Biochemist: The surface our minibinder covers is mostly helical, with leucine patches bordered by charged side chains. It belongs to a CBS domain-containing protein from Actinomycetes.

The target is: MLISNVYRPGVLSCRAEDRLDQVARQMVEEDVGALAVLDGERVAGIITERDLLGALAALADPASRATAYASTRLKTAALDEDSREVARRMLDEGIRHLPVDDHGRLVGMVSMRDLLALETWAL

The starting binder is: MDVLERFARRVMRRVFEETRRLFRLQGLPEEEFREYFNRRYRPMFRNFIRAFGLPEDLLDELDAMFEEAARAARQ

The two are predicted to dock like this:
């Protein structure tokens, strides 16, 4: 099954200036483990639940800005990639969320949860 | 503190359940999942729990999830 069939269109996001505690609350409320970090209209990076746990465990001020802890090197999935290969790559690299790229444009997000839901149906 | 405990527990349970299920769908052994999780995730949760003085019984919950998974795998 291709990523184009499983990804979540649109990018759930937070602002670069959002506080880490606000980001954590948003992840719980929206039931997601990653958010795009926007600086204006530009995607500055991705912040994940793992990023939050690491930052807070290192005694980062919960009022710190999301942009300070977001990953700026974006690994992505392409729309025409096989979902099983992407899932294996997630396991091998220890990542759980990938932005979806379409010819240089971020068109959505795919998570390990998304892959599991559709792989269950495909089985 | 209450928010941090709920956040950590939610993430711990989600990561455990989703990762284990993906290992099963990929045909990977239960023991390989256990080694993967203990290598990639357990230290992060332990460090977070200790840094904020959160209840150590969160790690007991994780161990209980492993015990339940092991029993289910033998059936």
């Amino acid at each position: 099954m291709l990523i184009s069939n499983v990804y979540r269109p649109g990018v759930l996001s937070c602002r670069a200036e959002d506080r880490l505690d606000q980001v954590a609350r948003q992840m719980v409320e929206e039931d997601v483990g990653a958010l795009a970090v926007l600086d204006g209209e530009r995607v500055a990076g991705i912040i994940t639940e793992r990023d939050l746990l690491g930052a807070l465990a290192a005694l980062a001020d919960p009022a710190s800005r999301a942009t300070a802890y977001a990953s700026t090197r974006l690994k992505t999935a392409a729309l025409d990639e096989d979902s099983r290969e992407v899932a294996r790559r997630m396991l091998d690299e220890g990542i759980r969320h990938l932005p979806v790229d379409d010819h240089g444009r971020l068109v959505g997000m795919v998570s390990m949860r998304d892959l599991l839901a559709l792989e269950t149906w495909a089985l | 503190m209450d928010v941090l405990e709920r956040f950590a527990r939610r993430v711990m349970r989600r990561v455990f359940e989703e990762t284990r299920r993906l290992f099963r769908l990929q045909g990977l052994p239960e023991e390989e999942f256990r080694e993967y999780f203990n290598r990639r995730y357990r230290p992060m949760f332990r460090n977070f729990i200790r840094a904020f003085g959160l209840p150590e019984d969160l790690l007991d919950e994780l161990d209980a999830m492993f015990e339940e998974a092991a029993r289910a795998a033998r059936q």

Structural biologist: All structures and binding changes here are computed, not measured. Mutated residues belong to the binder, and the partners they touch belong to the target.

Biochemist: Binder R10 touches target V28 and forms a salt bridge with D31, while A51 rests on A57. True or false: R10E with A51G changes predicted binding very little.

Structural biologist: True, so the start remains the running best. The variant has no reliable pose to explain why reversing the charge is tolerated.

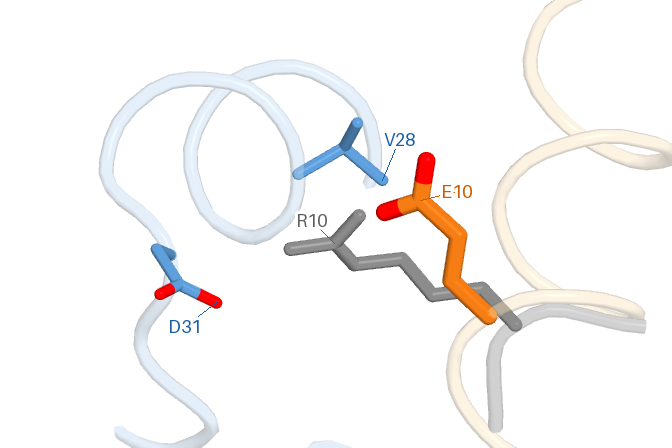
R10E beside target V28 and D31, with the old side chain gray, the new one orange and target residues blue. Each close-up shows one of several predicted models, with close polar atoms joined by dashes; a bond that most other predictions lack is treated as absent in the text.

Biochemist: V11 lies against target E49 and L53, and T19 hydrogen-bonds to R96. Does the V11R, T19Y variant show enhanced affinity?

Structural biologist: No, predicted affinity is diminished. The pose is uncertain, but either larger side chain might crowd the interface.

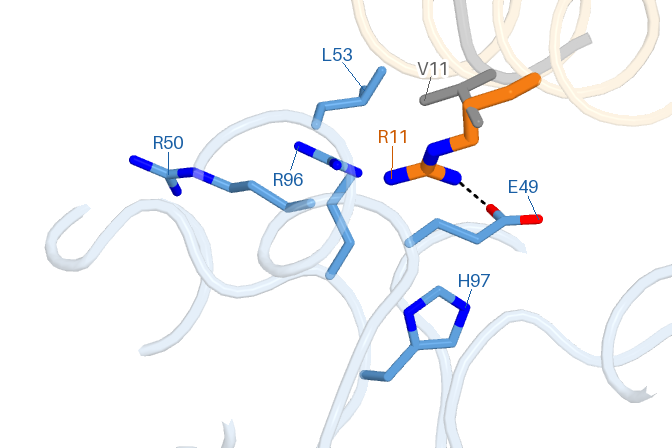
V11R near target E49, L53 and R96.

Biochemist: R14 pairs with target D31 and E49, L25 touches E119 and L123, and F48 covers L53, L56 and A57. With R14Y, L25N and F48S, would binding suffer?

Structural biologist: Yes, it is predicted to suffer. No dependable pose emerges, though giving up salt bridges and nonpolar surface together is plausibly costly.

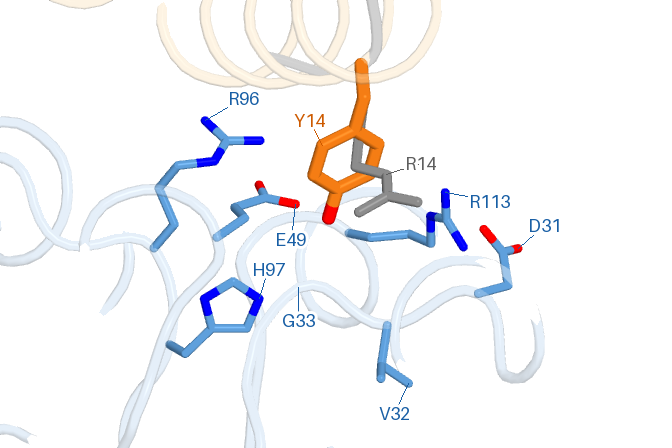
R14Y, overlaid on the earlier pose, near target D31, E49 and R113.

Biochemist: Y36 touches target L91 and hydrogen-bonds to its backbone, while M44 meets R50 and L53. Judge Y36R with M44W: does binding drop?

Structural biologist: Yes, modelled binding drops, and the new contacts are unclear. Arginine may suit L91 poorly, or tryptophan may be too bulky.

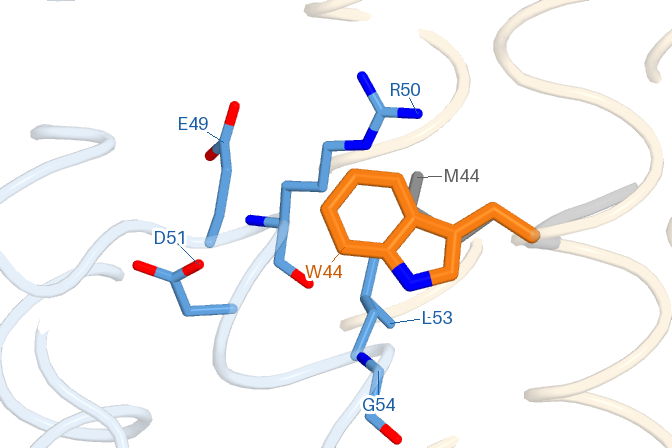
M44W, overlaid on the earlier pose, near target R50 and L53.

Biochemist: F7, on the first helix, sits among target A24, E49, L52 and L53. Would F7E bind better or worse?

Structural biologist: Worse, the model says. It offers no firm pose, but a carboxylate probably fits badly in a largely hydrophobic patch beside acidic E49.

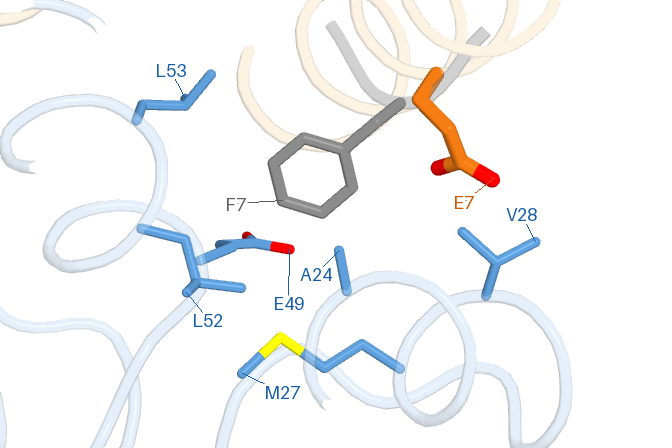
F7E, overlaid on the earlier pose, among target A24, E49, L52 and L53.

Biochemist: L22 nestles among target A87, L91, M112 and L116, L25 touches E119 and L123, and Y41 leans on R96. True or false: L22F, L25R and Y41L together change binding very little.

Structural biologist: False; predicted binding deteriorates. A rigid ring at 22 might fit poorly, but the pose is unresolved and any of these mutations could be responsible.

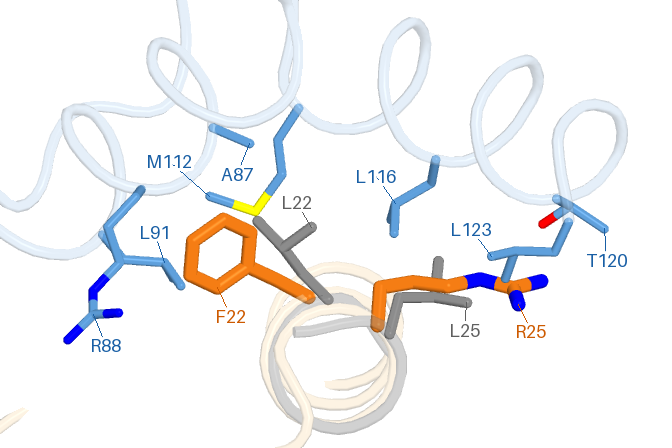
L22F and L25R, overlaid on the earlier pose, near target L91, M112, L116 and L123.

Biochemist: E18 forms salt bridges with target R96 and R113, and T19 and Y41 also contact R96. Do E18K, T19L and Y41H enhance affinity?

Structural biologist: No, computed affinity falls. Without a trustworthy pose, I can only suspect repulsion between lysine and those arginines.

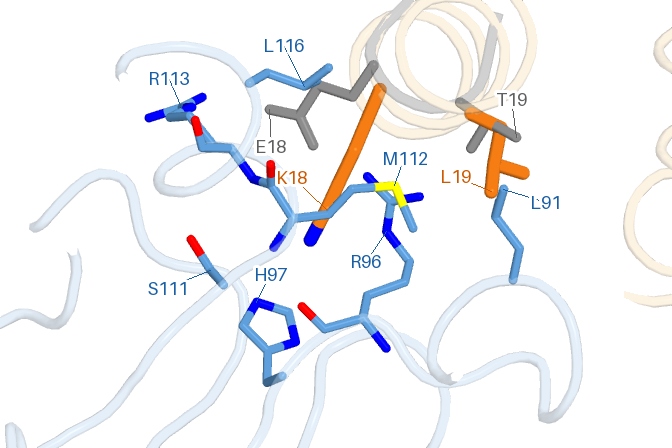
E18K and T19L, overlaid on the earlier pose, near target R96 and R113.

Biochemist: F7 occupies its hydrophobic patch, E18 pairs with the arginines, and F52 touches target L56. Would binding suffer with F7M, E18M and F52Y?

Structural biologist: Yes, it is expected to. The placement is uncertain, but methionine cannot replace E18's salt bridges, which may contribute.

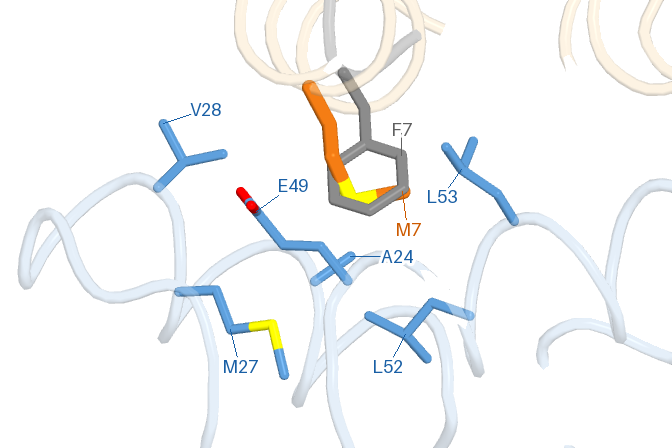
F7M among target A24, L52 and L53.

Biochemist: R10 contacts target V28 and D31, and L22 sits in the pocket by L91 and M112. Judge R10Y with L22M: does binding drop?

Structural biologist: No, predicted binding climbs sharply, making this the running best. Y10 lies against V28 and D31 and hydrogen-bonds to D31 and the V32 backbone. M22 keeps leucine's partners and also reaches L115. Tyrosine's hydrogen bonds and methionine's flexibility could each help, apparently outweighing losses that include binder R14's bridge to E49.

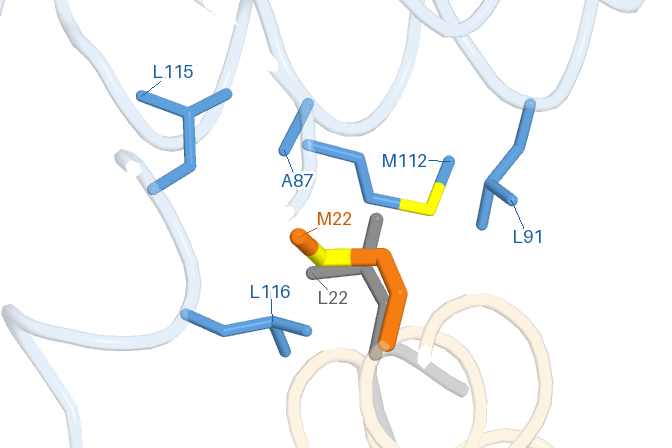
L22M among target A87, L91, M112, L115 and L116.

Biochemist: On that background, N47 in the second helix grazes target A57. Would N47R bind better or worse?

Structural biologist: Better in the prediction, so it is carried forward. R47 still only brushes A57, while binder F52 gains contact with A60. The local contacts don't explain the gain.

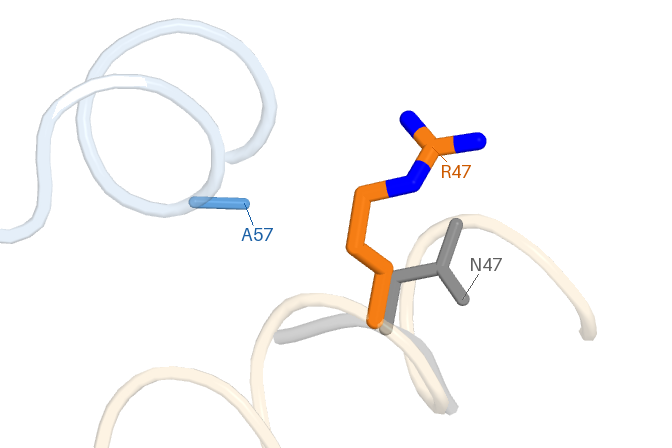
N47R beside target A57.

Biochemist: E18 bridges target R96 and R113, loop residue L28 skims L91, and F45 rests on L53. True or false: E18D, L28S and F45W leave binding nearly unchanged.

Structural biologist: False; modelled binding deteriorates greatly, with no convincing pose. Aspartate may fall short of the arginines, or tryptophan may crowd L53.

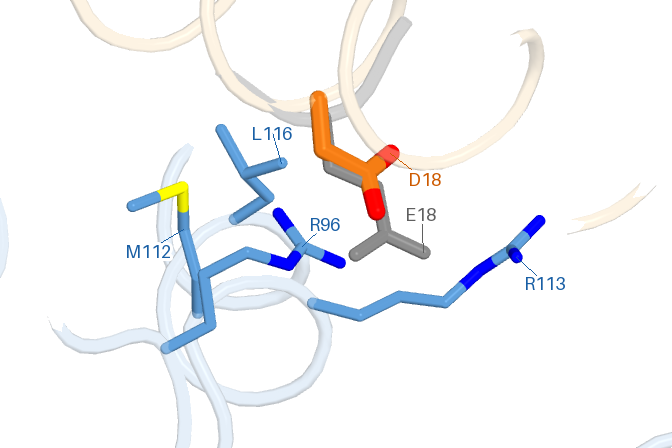
E18D near target R96 and R113.

Biochemist: Q26 lightly touches target R84, A87, R88 and L91. Does Q26F enhance affinity?

Structural biologist: No, predicted affinity is diminished. F26 sits more fully against those residues, but binder R14 loses its bridge to D31, and R21 its hydrogen bond to the L116 backbone. In this background, accommodating the ring may disturb the rest of the helix.

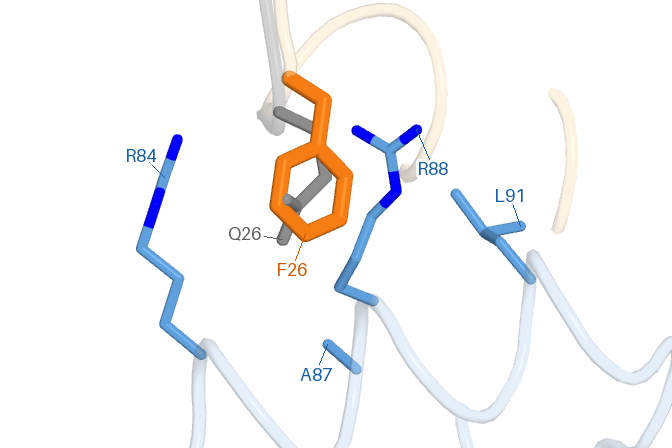
Q26F against target R84, A87, R88 and L91.

Biochemist: R14 pairs with target D31, R21 bonds to the L116 backbone, and M22 fills its pocket. Would binding suffer with R14H, R21A and M22R?

Structural biologist: Yes, severely, by the model's estimate. No clear pose results, but burying a charge at 22 and removing polar contacts are both plausible causes.

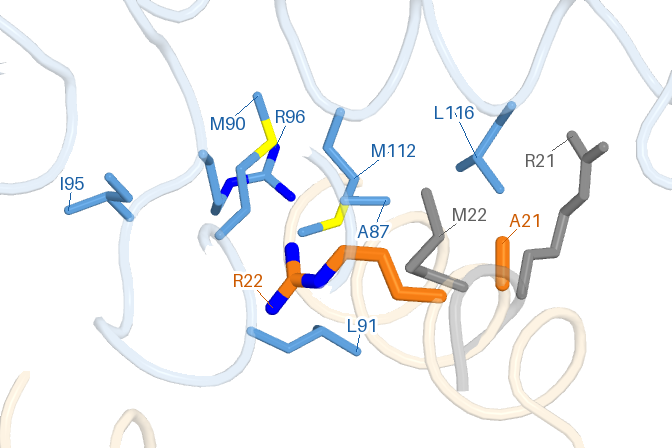
M22R and R21A, overlaid on the earlier pose, near target L91, M112 and L116.

Biochemist: Q26 skims the target helix around R88, M44 touches R50 and L53, and A51 meets A57. Judge Q26F, M44L and A51G together: does binding drop?

Structural biologist: No, predicted binding climbs greatly, giving a new running best. F26 covers R84, A87, R88 and L91, L44 meets L53 and A57, and G51 grazes L59. Binder R14 regains E49, while L4 and F7 reach L56, though F7 loses other contacts. Since Q26F alone fares worse, the changes at 44, 51 or both matter, perhaps by letting the helices settle differently.

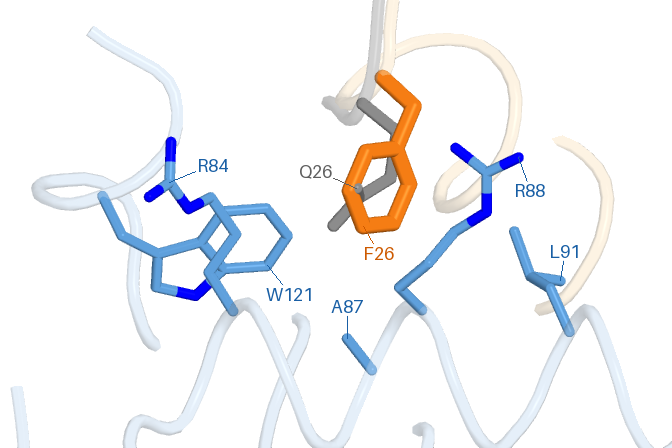
Q26F with target R84, A87, R88, L91 and W121.

Biochemist: V3 touches target R25, E18 holds R96 and R113, and Y36 bonds to the L91 backbone. Would the V3I, E18W, Y36K variant bind better or worse?

Structural biologist: Far worse, according to the prediction. Its geometry is uncertain, but losing E18's charge and Y36's hydroxyl could both hurt.

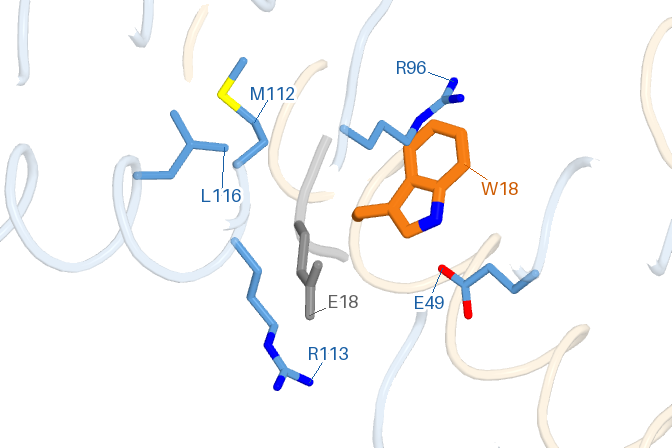
E18W near target R96, R113 and L116.

Biochemist: V15 touches target R96, and F48 spans L53, L56 and A57. True or false: V15I with F48A changes binding very little.

Structural biologist: True as modelled, so the running best stays. I15 adds contact with E49, as does binder F7, while A48 keeps only L56. Gains may offset losses, or the ring at 48 may be dispensable here.

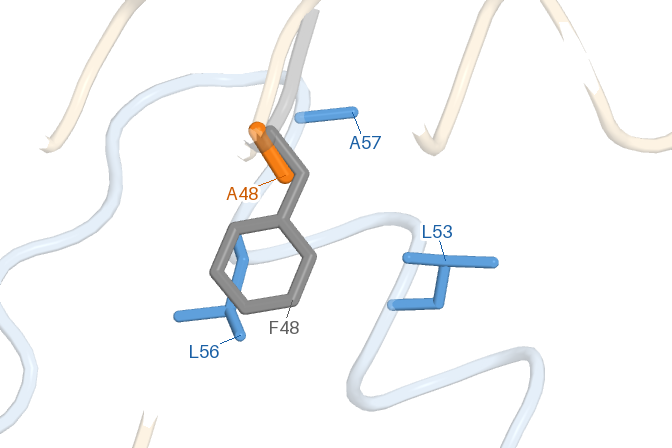
F48A beside target L53, L56 and A57.

Biochemist: Which design comes out best overall?

Structural biologist: The one carrying R10Y, L22M, Q26F, M44L, N47R and A51G. It has a confidently modelled interface and is predicted to bind far better than the start.

Its sequence is: MDVLERFARYVMRRVFEETRRMFRLFGLPEEEFREYFNRRYRPLFRRFIRGFGLPEDLLDELDAMFEEAARAARQ

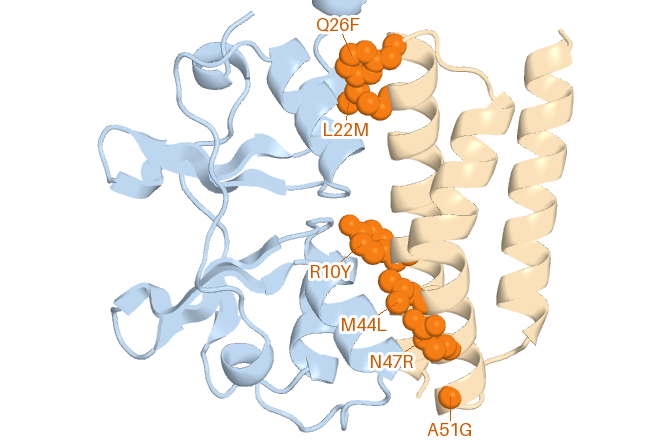
The final complex, with the target pale blue, the binder pale orange and side chains that differ from the start as orange spheres.

Biochemist: What does this target want from a binder?

Structural biologist: On the binder's first helix, the predictions favor phenylalanine at 7, a hydrogen-bonding tyrosine at 10 and flexible, nonpolar methionine at 22. They also favor complementary charges, with R14 facing target D31 and E49, and E18 facing target R96 and R113.

On the second helix, they favor Y36 bonding to the target's L91 backbone, arginine at 47, and hydrophobic side chains at 44, 45 and 52 over target L53 and L56. Binder F26 is favored only in company with L44 and G51.

They argue against charge at 7 or 22 and against replacing R14 or E18. Every variant altering E18 fares worse, even with aspartate, although each carries other mutations too. Most of these preferences are likewise inferred from combined changes.